# Substitutions in an antibody Fv modelled against a SUKH-3 domain protein

The target is a SUKH-3 domain-containing protein from Streptomycetaceae.

Target sequence: MTREGRALPDGWTVDRLRAHSGDTRAVALCPDRLVYVEDGSGGDPEPLHPSYVLAFGELCLVDHDGEWYMGSLRDDGSVACWASYGSDLAEAIRSL

Starting Fv, numbered sequentially along each chain: VH: QVQLVESGGGLIQPGGSLRLSCAVSGFKLMRFNDTWVRQAPGKGLEWVSVIKLMDKEYYADSVVGRFTISRDNSKNTLYLQMNSLRAEDTAVYYCASYEYTQGSGGKEVYWGQGTLVTVSS VL: DIQMTQSPSTLSASVGDRVTITCRASQSIGNELAWYQQKPGKAPKLLIYDASNLASGVPSRFSGSGSGTEFTLTISSLQPDDFATYYCQQQYDGYKWTFGQGTKVDIK

The predicted pose of the binder on its target:
């Protein structure tokens, strides 16, 4: 891990993530990992470069271009994203 | 192609139990909010239950304590366990799955064809 | 709970008519309202999401408007395929859906 594993958006703490999601497992992960958007075409997906990777068990929220993407944390540590949940993190967490 | 197929409906006496299934293909249930919606004969739509992305379960007041929603991600199947059935539970039961996206992208809701539950003496 | 009230409960109309159905929410729901069409023996079909966005494959004669507590579904020129029951549904509550009681559109 080449980056601080506790990177969080302004105004957020791990305690706030846990309280807002109701998930005691909620953590911030190191964003220096493979993160990409799944597609059904079988082509090589382009990687994302998030500032934050927030994990709620096997589900992740990652930021990209002002949006929060929902994805799955894979066994190899990569995050495969499959939906956008808007620009408001609190509201994206409510969708969990 | 997307398909949701409900099964497990039938005729049951009051106080009995049934388990409904909704077998899904074309998308992964674990990535959606998965719901049951029912419709009594000649009546409107009534939301029954939802299981959300982190497996949080919510129920209508009319069924809480009697019905249990669950899903099996390995079988891509949604369930509704219905206990202590009453005549008022007589309805066609639909499964439906949706993504919640705030402020962007099209929202899609996928529906099954329904399965009839009749609770009668 | 957020209650949804539709008006009218039934209406009679002829092919070609402009039809308007209204839905009122008991509290503000922003734009998080869907409209559904349902025919006898069939599952509901999504017409409009987020108050005004036309769902895929839905004819352009359908439109939605409104925000807050007041919402309208409009069919600009009623077609034979449009005789059905229509429901509004709030999507604002993160836990439960609430449907309006329905509006049946009958042939005049």
């Amino acid at each position: 891990m080449t980056r601080e594993g506790r990177a969080l958006p302004d105004g957020w703490t791990v305690d706030r993530l846990r309280a807002h999601s109701g998930d005691t497992r909620a953590v911030a992960l190191c964003p220096d990992r493979l993160v990409y958007v799944e597609d059904g075409s079988g082509g090589d997906p382009e990687p994302l470069h998030p500032s934050y990777v927030l994990a709620f068990g096997e589900l992740c929220l990652v930021d990209h271009d002002g949006e929060w993407y929902m994805g799955s944390l894979r066994d190899d540590g990569s995050v495969a994203c499959w939906a956008s949940y808007g620009s408001d993190l609190a509201e994206a967490i409510r969708s969990l | 192609q997307v398909q949701l197929v409900e099964s497990g409906g039938g005729l049951i006496q009051p106080g009995g139990s049934l388990r409904l299934s909704c077998a899904v293909s074309g998308f992964k249930l674990m990535r959606f909010n998965d719901t049951w919606v029912r419709q009594a004969p000649g009546k409107g739509l009534e939301w029954v239950s939802v299981i959300k992305l982190m497996d949080k379960e919510y129920y209508a007041d009319s069924v809480v304590g009697r019905f249990t929603i669950s899903r099996d991600n390995s079988k891509n199947t949604l369930y509704l366990q219905m206990n202590s059935l009453r005549a008022e539970d007589t309805a066609v039961y639909y499964c439906a799955s949706y993504e919640y996206t705030q402020g962007s992208g099209g929202k899609e809701v996928y529906w099954g064809q329904g399965t009839l539950v009749t609770v009668s003496s | 709970d957020i209650q949804m009230t539709q008006s009218p409960s039934t209406l009679s109309a002829s092919v070609g008519d402009r039809v308007t159905i209204t839905c009122r929410a008991s509290q503000s729901i922003g734009n998080e309202l869907a409209w559904y069409q349902q025919k006898p023996g069939k599952a509901p079909k999504l017409l409009i999401y987020d108050a005004s966005n036309l769902a895929s494959g839905v004819p352009s004669r359908f439109s939605g408007s409104g925000s807050g507590t007041e919402f309208t579904l409009t069919i600009s020129s009623l077609q034979p395929d449009d005789f059905a029951t229509y429901y509004c549904q709030q999507q604002y509550d993160g836990y439960k859906w609430t449907f309006g009681q329905g509006t049946k559109v009958d042939i005049k």

Nothing here rests on measurement; all structures and outcomes are computed predictions.

## Mutant 1

Given H:K56S, H:Q102Y and H:S104T (H: marks the heavy chain, L: the light; target residues are unprefixed), the model expects far weaker binding. No reliable complex emerges. In the parent sequence, H:Lys56 hydrogen-bonds to the Ser21 backbone, H:Gln102 rests against Glu91, and H:Ser104 grazes Glu67 and Ser84. Serine at H:56 may be too short to keep that bond.

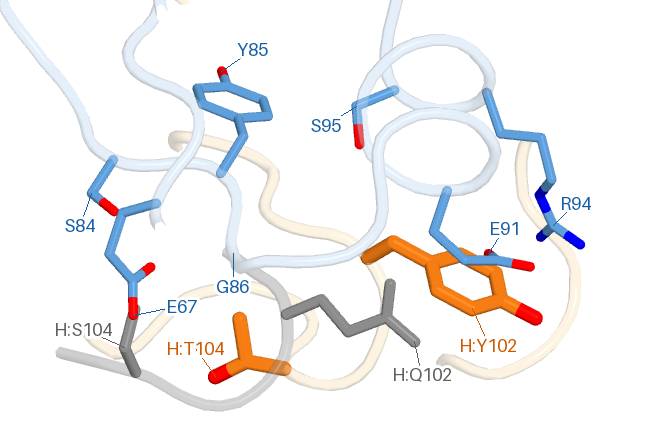
H:Q102Y and H:S104T overlaid on the parent pose near Ser84 and Glu91, with old side chains gray, new ones orange and target residues blue. Each close-up shows one of several predicted models, with close polar atoms joined by dashes; the discussion ignores those that don't recur across predictions.

## Mutant 2

With H:M54H and H:Q102H, predicted binding deteriorates sharply. The mutant cannot be placed with confidence. H:Met54 lies against Ser21, Asp23 and Leu96, a fit that a rigid, polar imidazole may not reproduce, although H:His102 could also be responsible.

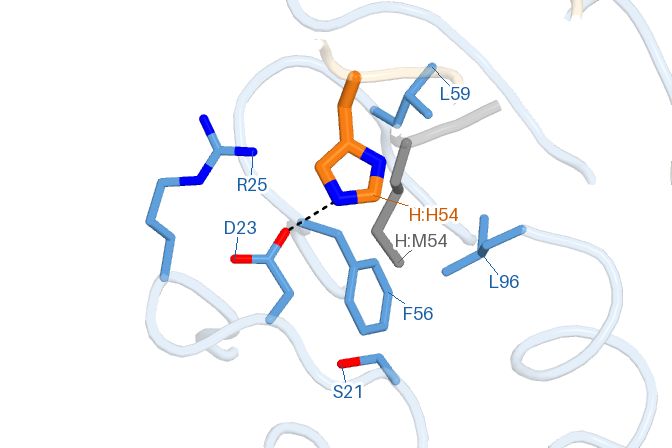
H:M54H near Ser21, Asp23 and Leu96.

## Mutant 3

Following H:L53H and H:M54T, modelled binding is reduced. The pose is again uncertain. H:Leu53 contacts Tyr85 and shares Leu96 with H:Met54, so making both CDR-H2 residues more polar plausibly erodes a hydrophobic patch.

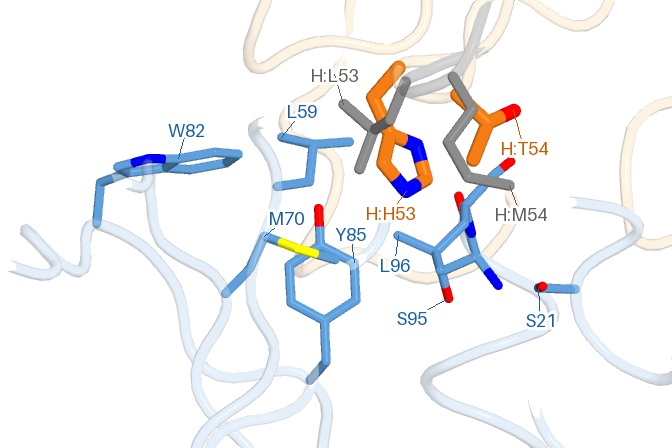
H:L53H and H:M54T overlaid on the parent pose near Tyr85 and Leu96.

## Mutant 4

Here H:Y100H and H:S104G are examined, and predicted binding is enhanced. Whereas H:Tyr100 lay against Ser95, histidine meets Tyr85, and glycine gives up the marginal contacts of H:Ser104. A smaller ring and a more flexible backbone may let CDR-H3 settle better. Both substitutions enter the parent sequence.

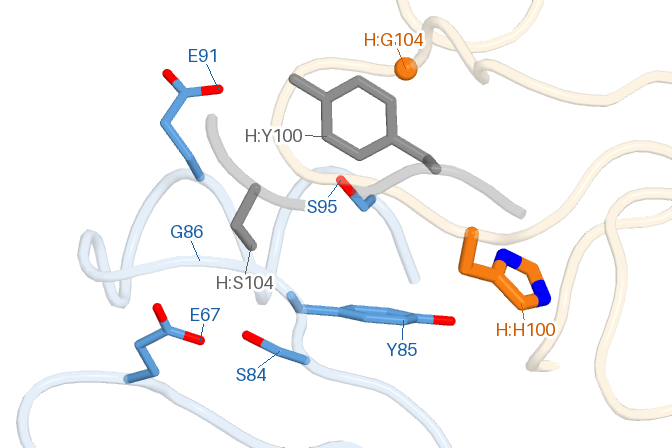
H:Y100H and H:S104G near Ser84, Tyr85 and Ser95.

## Mutant 5

The modelled complex suggests that H:L53F with H:Q102R greatly loosens binding. Its geometry is unreliable. H:Leu53 now sits among Leu59, Met70 and Tyr85, where phenylalanine may be too bulky. Arginine could in principle pair with Glu91, which H:Gln102 touches along with Gly86, but no benefit is apparent.

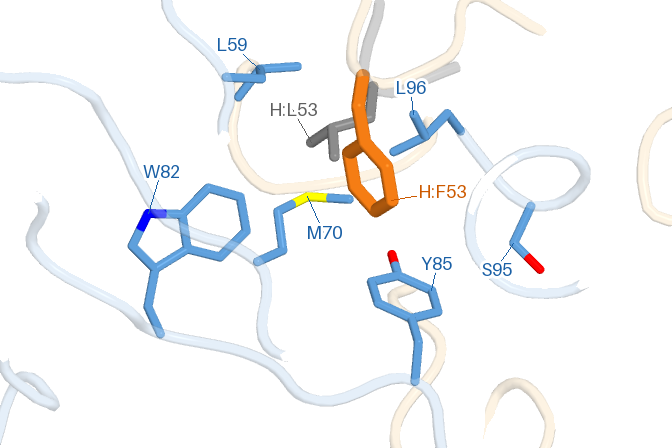
H:L53F near Leu59, Met70 and Tyr85.

## Mutant 6

For H:R31G with H:N33R, the computed change is a large decrease in binding. No dependable pose results. Glycine cannot supply the salt bridge that H:Arg31 makes with Glu38, or its packing against Trp82. Arginine also adds bulk where H:Asn33 only brushes Ser95.

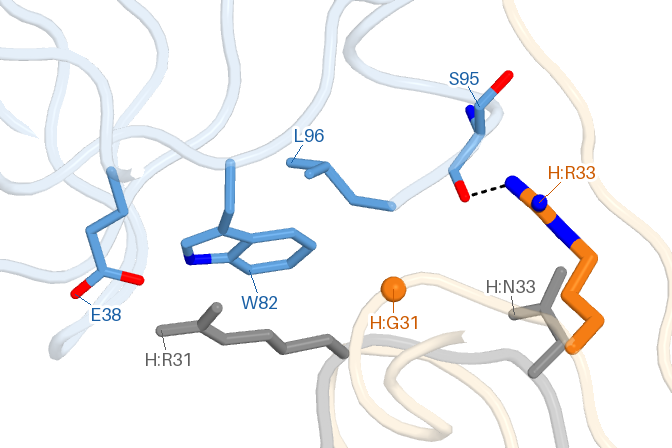
H:R31G and H:N33R near Glu38, Trp82 and Ser95.

## Mutant 7

Given H:K28P, H:R31K and H:Q102I, the model expects improved binding. The pose shifts, and H:Ile102 nestles among Val37, Tyr69, Cys81, Trp82 and Ala83, far more hydrophobic company than glutamine had. H:Lys31 retains the Glu38 salt bridge and Trp82 packing, adding a backbone hydrogen bond to Trp82. H:His100 gains a main-chain hydrogen bond with Ser84, while H:Leu53 leaves Tyr85. Neither residue at H:28 engages the target.

Burial of the isoleucine is a plausible cause, though not an isolated one. All three substitutions are carried forward.

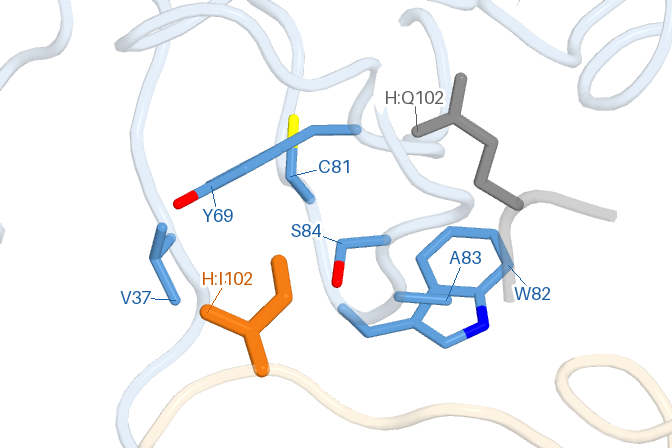
H:Q102I near Val37, Tyr69 and Trp82, with the old binder overlaid on the new pose.

## Mutant 8

With H:N33S, H:K56R and H:I102M, predicted binding stays about the same. Methionine meets the same partners as isoleucine, arginine extends the Ser21 backbone bond to Gly22, and serine still grazes Ser95. H:Lys52 trades Leu96 for Ser95 and the Arg94 backbone, and the Ser84 bond passes from H:His100 to H:Thr101. These exchanges appear to balance, and the parent sequence stands.

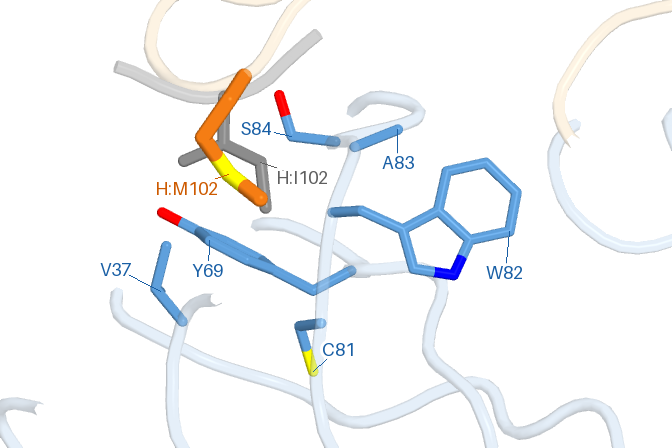
H:I102M near Val37, Tyr69 and Trp82.

## Mutant 9

Following H:E99Y and H:I102H, modelled binding is weaker. H:Glu99 contacts Ala83 and Tyr85, hydrogen-bonding to the latter, whereas tyrosine finds no lasting partner. H:His102 retains only Val37, perhaps because its polar ring suits the hydrophobic site poorly. New contacts from H:Lys31, H:Phe32 and H:Lys52 apparently fail to compensate.

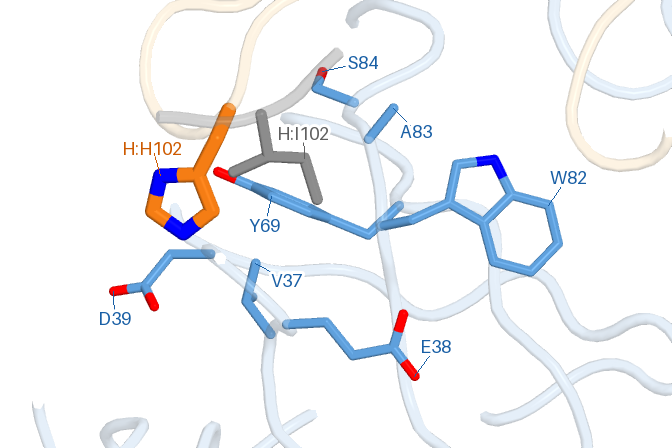
H:I102H near Val37, Tyr69 and Trp82.

## Mutant 10

Here H:K31R and H:L53N are examined, and predicted binding is greatly diminished. Both positions keep their partners, although H:His100 loses its Ser84 bond, so the contacts explain little of the drop. Since earlier parents tolerated H:Arg31, the likelier cost is placing a polar amide against Met70 and Leu96.

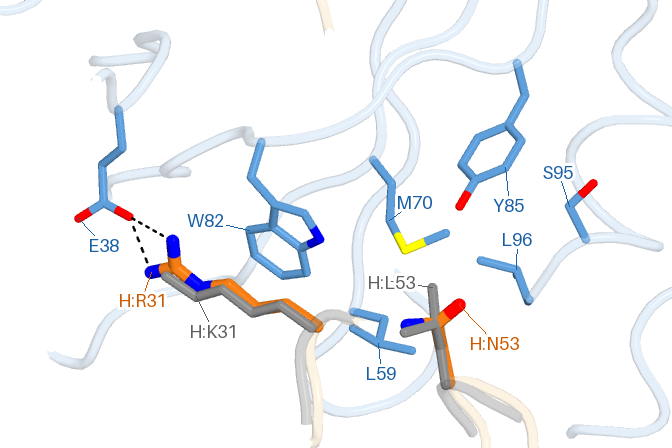
H:L53N and H:K31R near Glu38, Met70, Trp82 and Leu96.

## Mutant 11

Modelling suggests that H:M54N with H:I102L loosens binding considerably. No trustworthy arrangement is found. Asparagine is shorter and more polar than H:Met54, which lies against Asp23 and Leu96. Leucine preserves hydrophobicity at H:102, though its different branching could also matter.

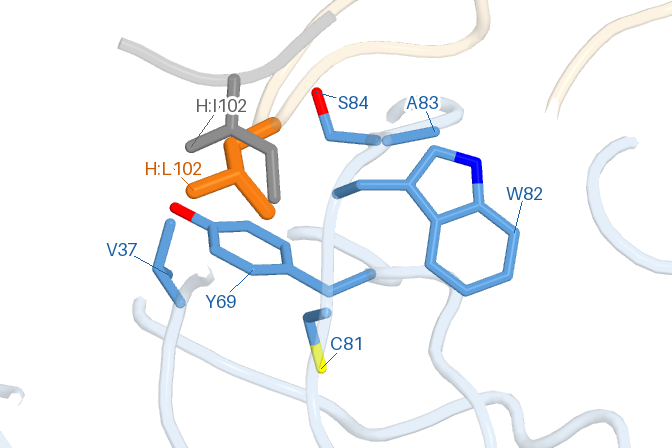
H:I102L overlaid on the parent pose near Val37, Tyr69 and Trp82.

## Mutant 12

For H:K56Y with H:H100N, computed binding decreases steeply. The binder's placement is uncertain. Tyrosine removes the flexible amine available to the Ser21 backbone. H:His100 bonds to Ser84 through its main chain, which asparagine shares, so any harm there would presumably arise from packing or loop shape.

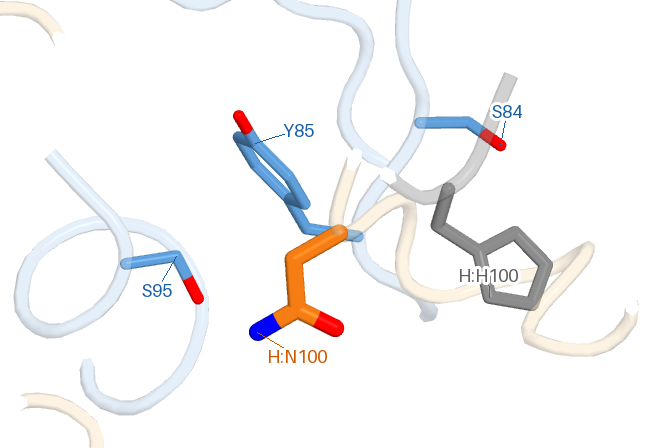
H:H100N overlaid on the parent pose near Ser84 and Tyr85.

## Mutant 13

Given H:G103Y and L:G30D, the model expects stronger binding. Where glycine had no stable contact, H:Tyr103 spreads across Val37, Glu38, Asp39 and Gly40 and hydrogen-bonds to the Glu38 backbone. L:30 stays clear of the target in both forms, suggesting that the tyrosine contributes more. Both substitutions join the parent sequence.

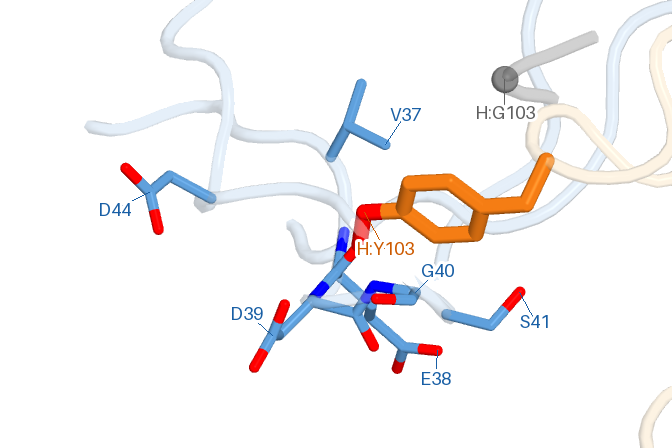
H:G103Y near Val37, Glu38, Asp39 and Gly40.

## Mutant 14

With H:M30F and H:G105D, predicted binding is essentially unchanged. Neither position touches the target consistently, before or after, which probably explains the tolerance. Neither substitution is retained.

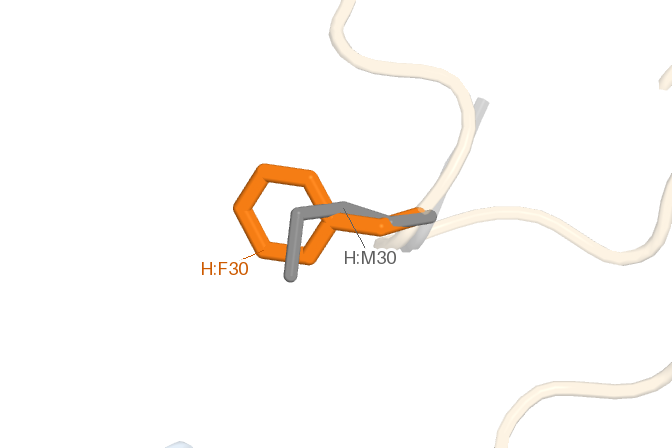
H:M30F, with no target residue close enough to be drawn.

## Mutant 15

Following H:M54N and H:Y103R, modelled binding is much reduced. No credible complex forms. Asparagine replaces a methionine lying against Asp23, Phe56 and Leu96, and arginine removes the ring covering Val37 to Gly40. Although that loop is acidic, the added positive charge does not rescue this pair.

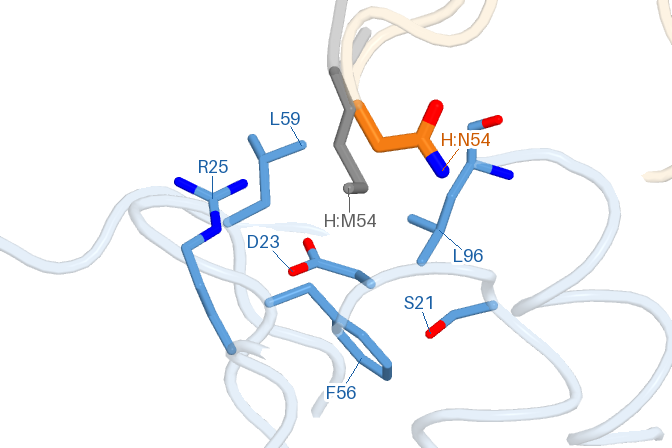
H:M54N near Asp23, Phe56 and Leu96.

## The resulting design and the target's preferences

Mutant 13 is the best design overall, with a confidently modelled interface and predicted binding far above that of the start. It carries H:K28P, H:R31K, H:Y100H, H:Q102I, H:G103Y, H:S104G and L:G30D.

Final sequence: VH: QVQLVESGGGLIQPGGSLRLSCAVSGFPLMKFNDTWVRQAPGKGLEWVSVIKLMDKEYYADSVVGRFTISRDNSKNTLYLQMNSLRAEDTAVYYCASYEHTIYGGGKEVYWGQGTLVTVSS VL: DIQMTQSPSTLSASVGDRVTITCRASQSIDNELAWYQQKPGKAPKLLIYDASNLASGVPSRFSGSGSGTEFTLTISSLQPDDFATYYCQQQYDGYKWTFGQGTKVDIK

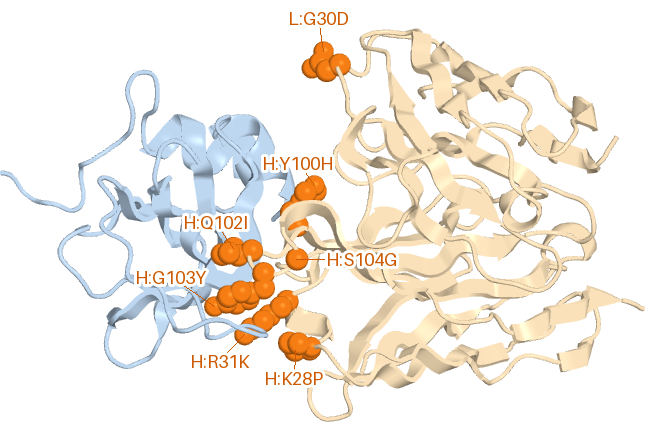
The final complex, with the target pale blue, the binder pale orange and side chains differing from the start as orange spheres.

Because every mutant combines substitutions, preferences at single positions remain inferences. The predictions favor isoleucine or methionine at H:102, against Val37, Tyr69 and Cys81 to Ala83, and tyrosine at H:103 across the adjoining loop. They also favor H:Leu53 and H:Met54 on the hydrophobic surface of Met70, Phe56 and Leu96.

Polar contacts complete the interface: a basic residue at H:31 for Glu38, lysine or arginine at H:56 for the Ser21 backbone, and H:Glu99 and H:His100 beside Tyr85. Main-chain hydrogen bonds tie CDR-H3 to Trp82 and Ser84. The light chain contributes little, and L:Glu32 lies near the like-charged Glu91, an untested liability.

The predictions argue against polar or aromatic replacements at H:53, polar ones at H:54, histidine at H:102, and loss of the positive charge at H:31 or H:56.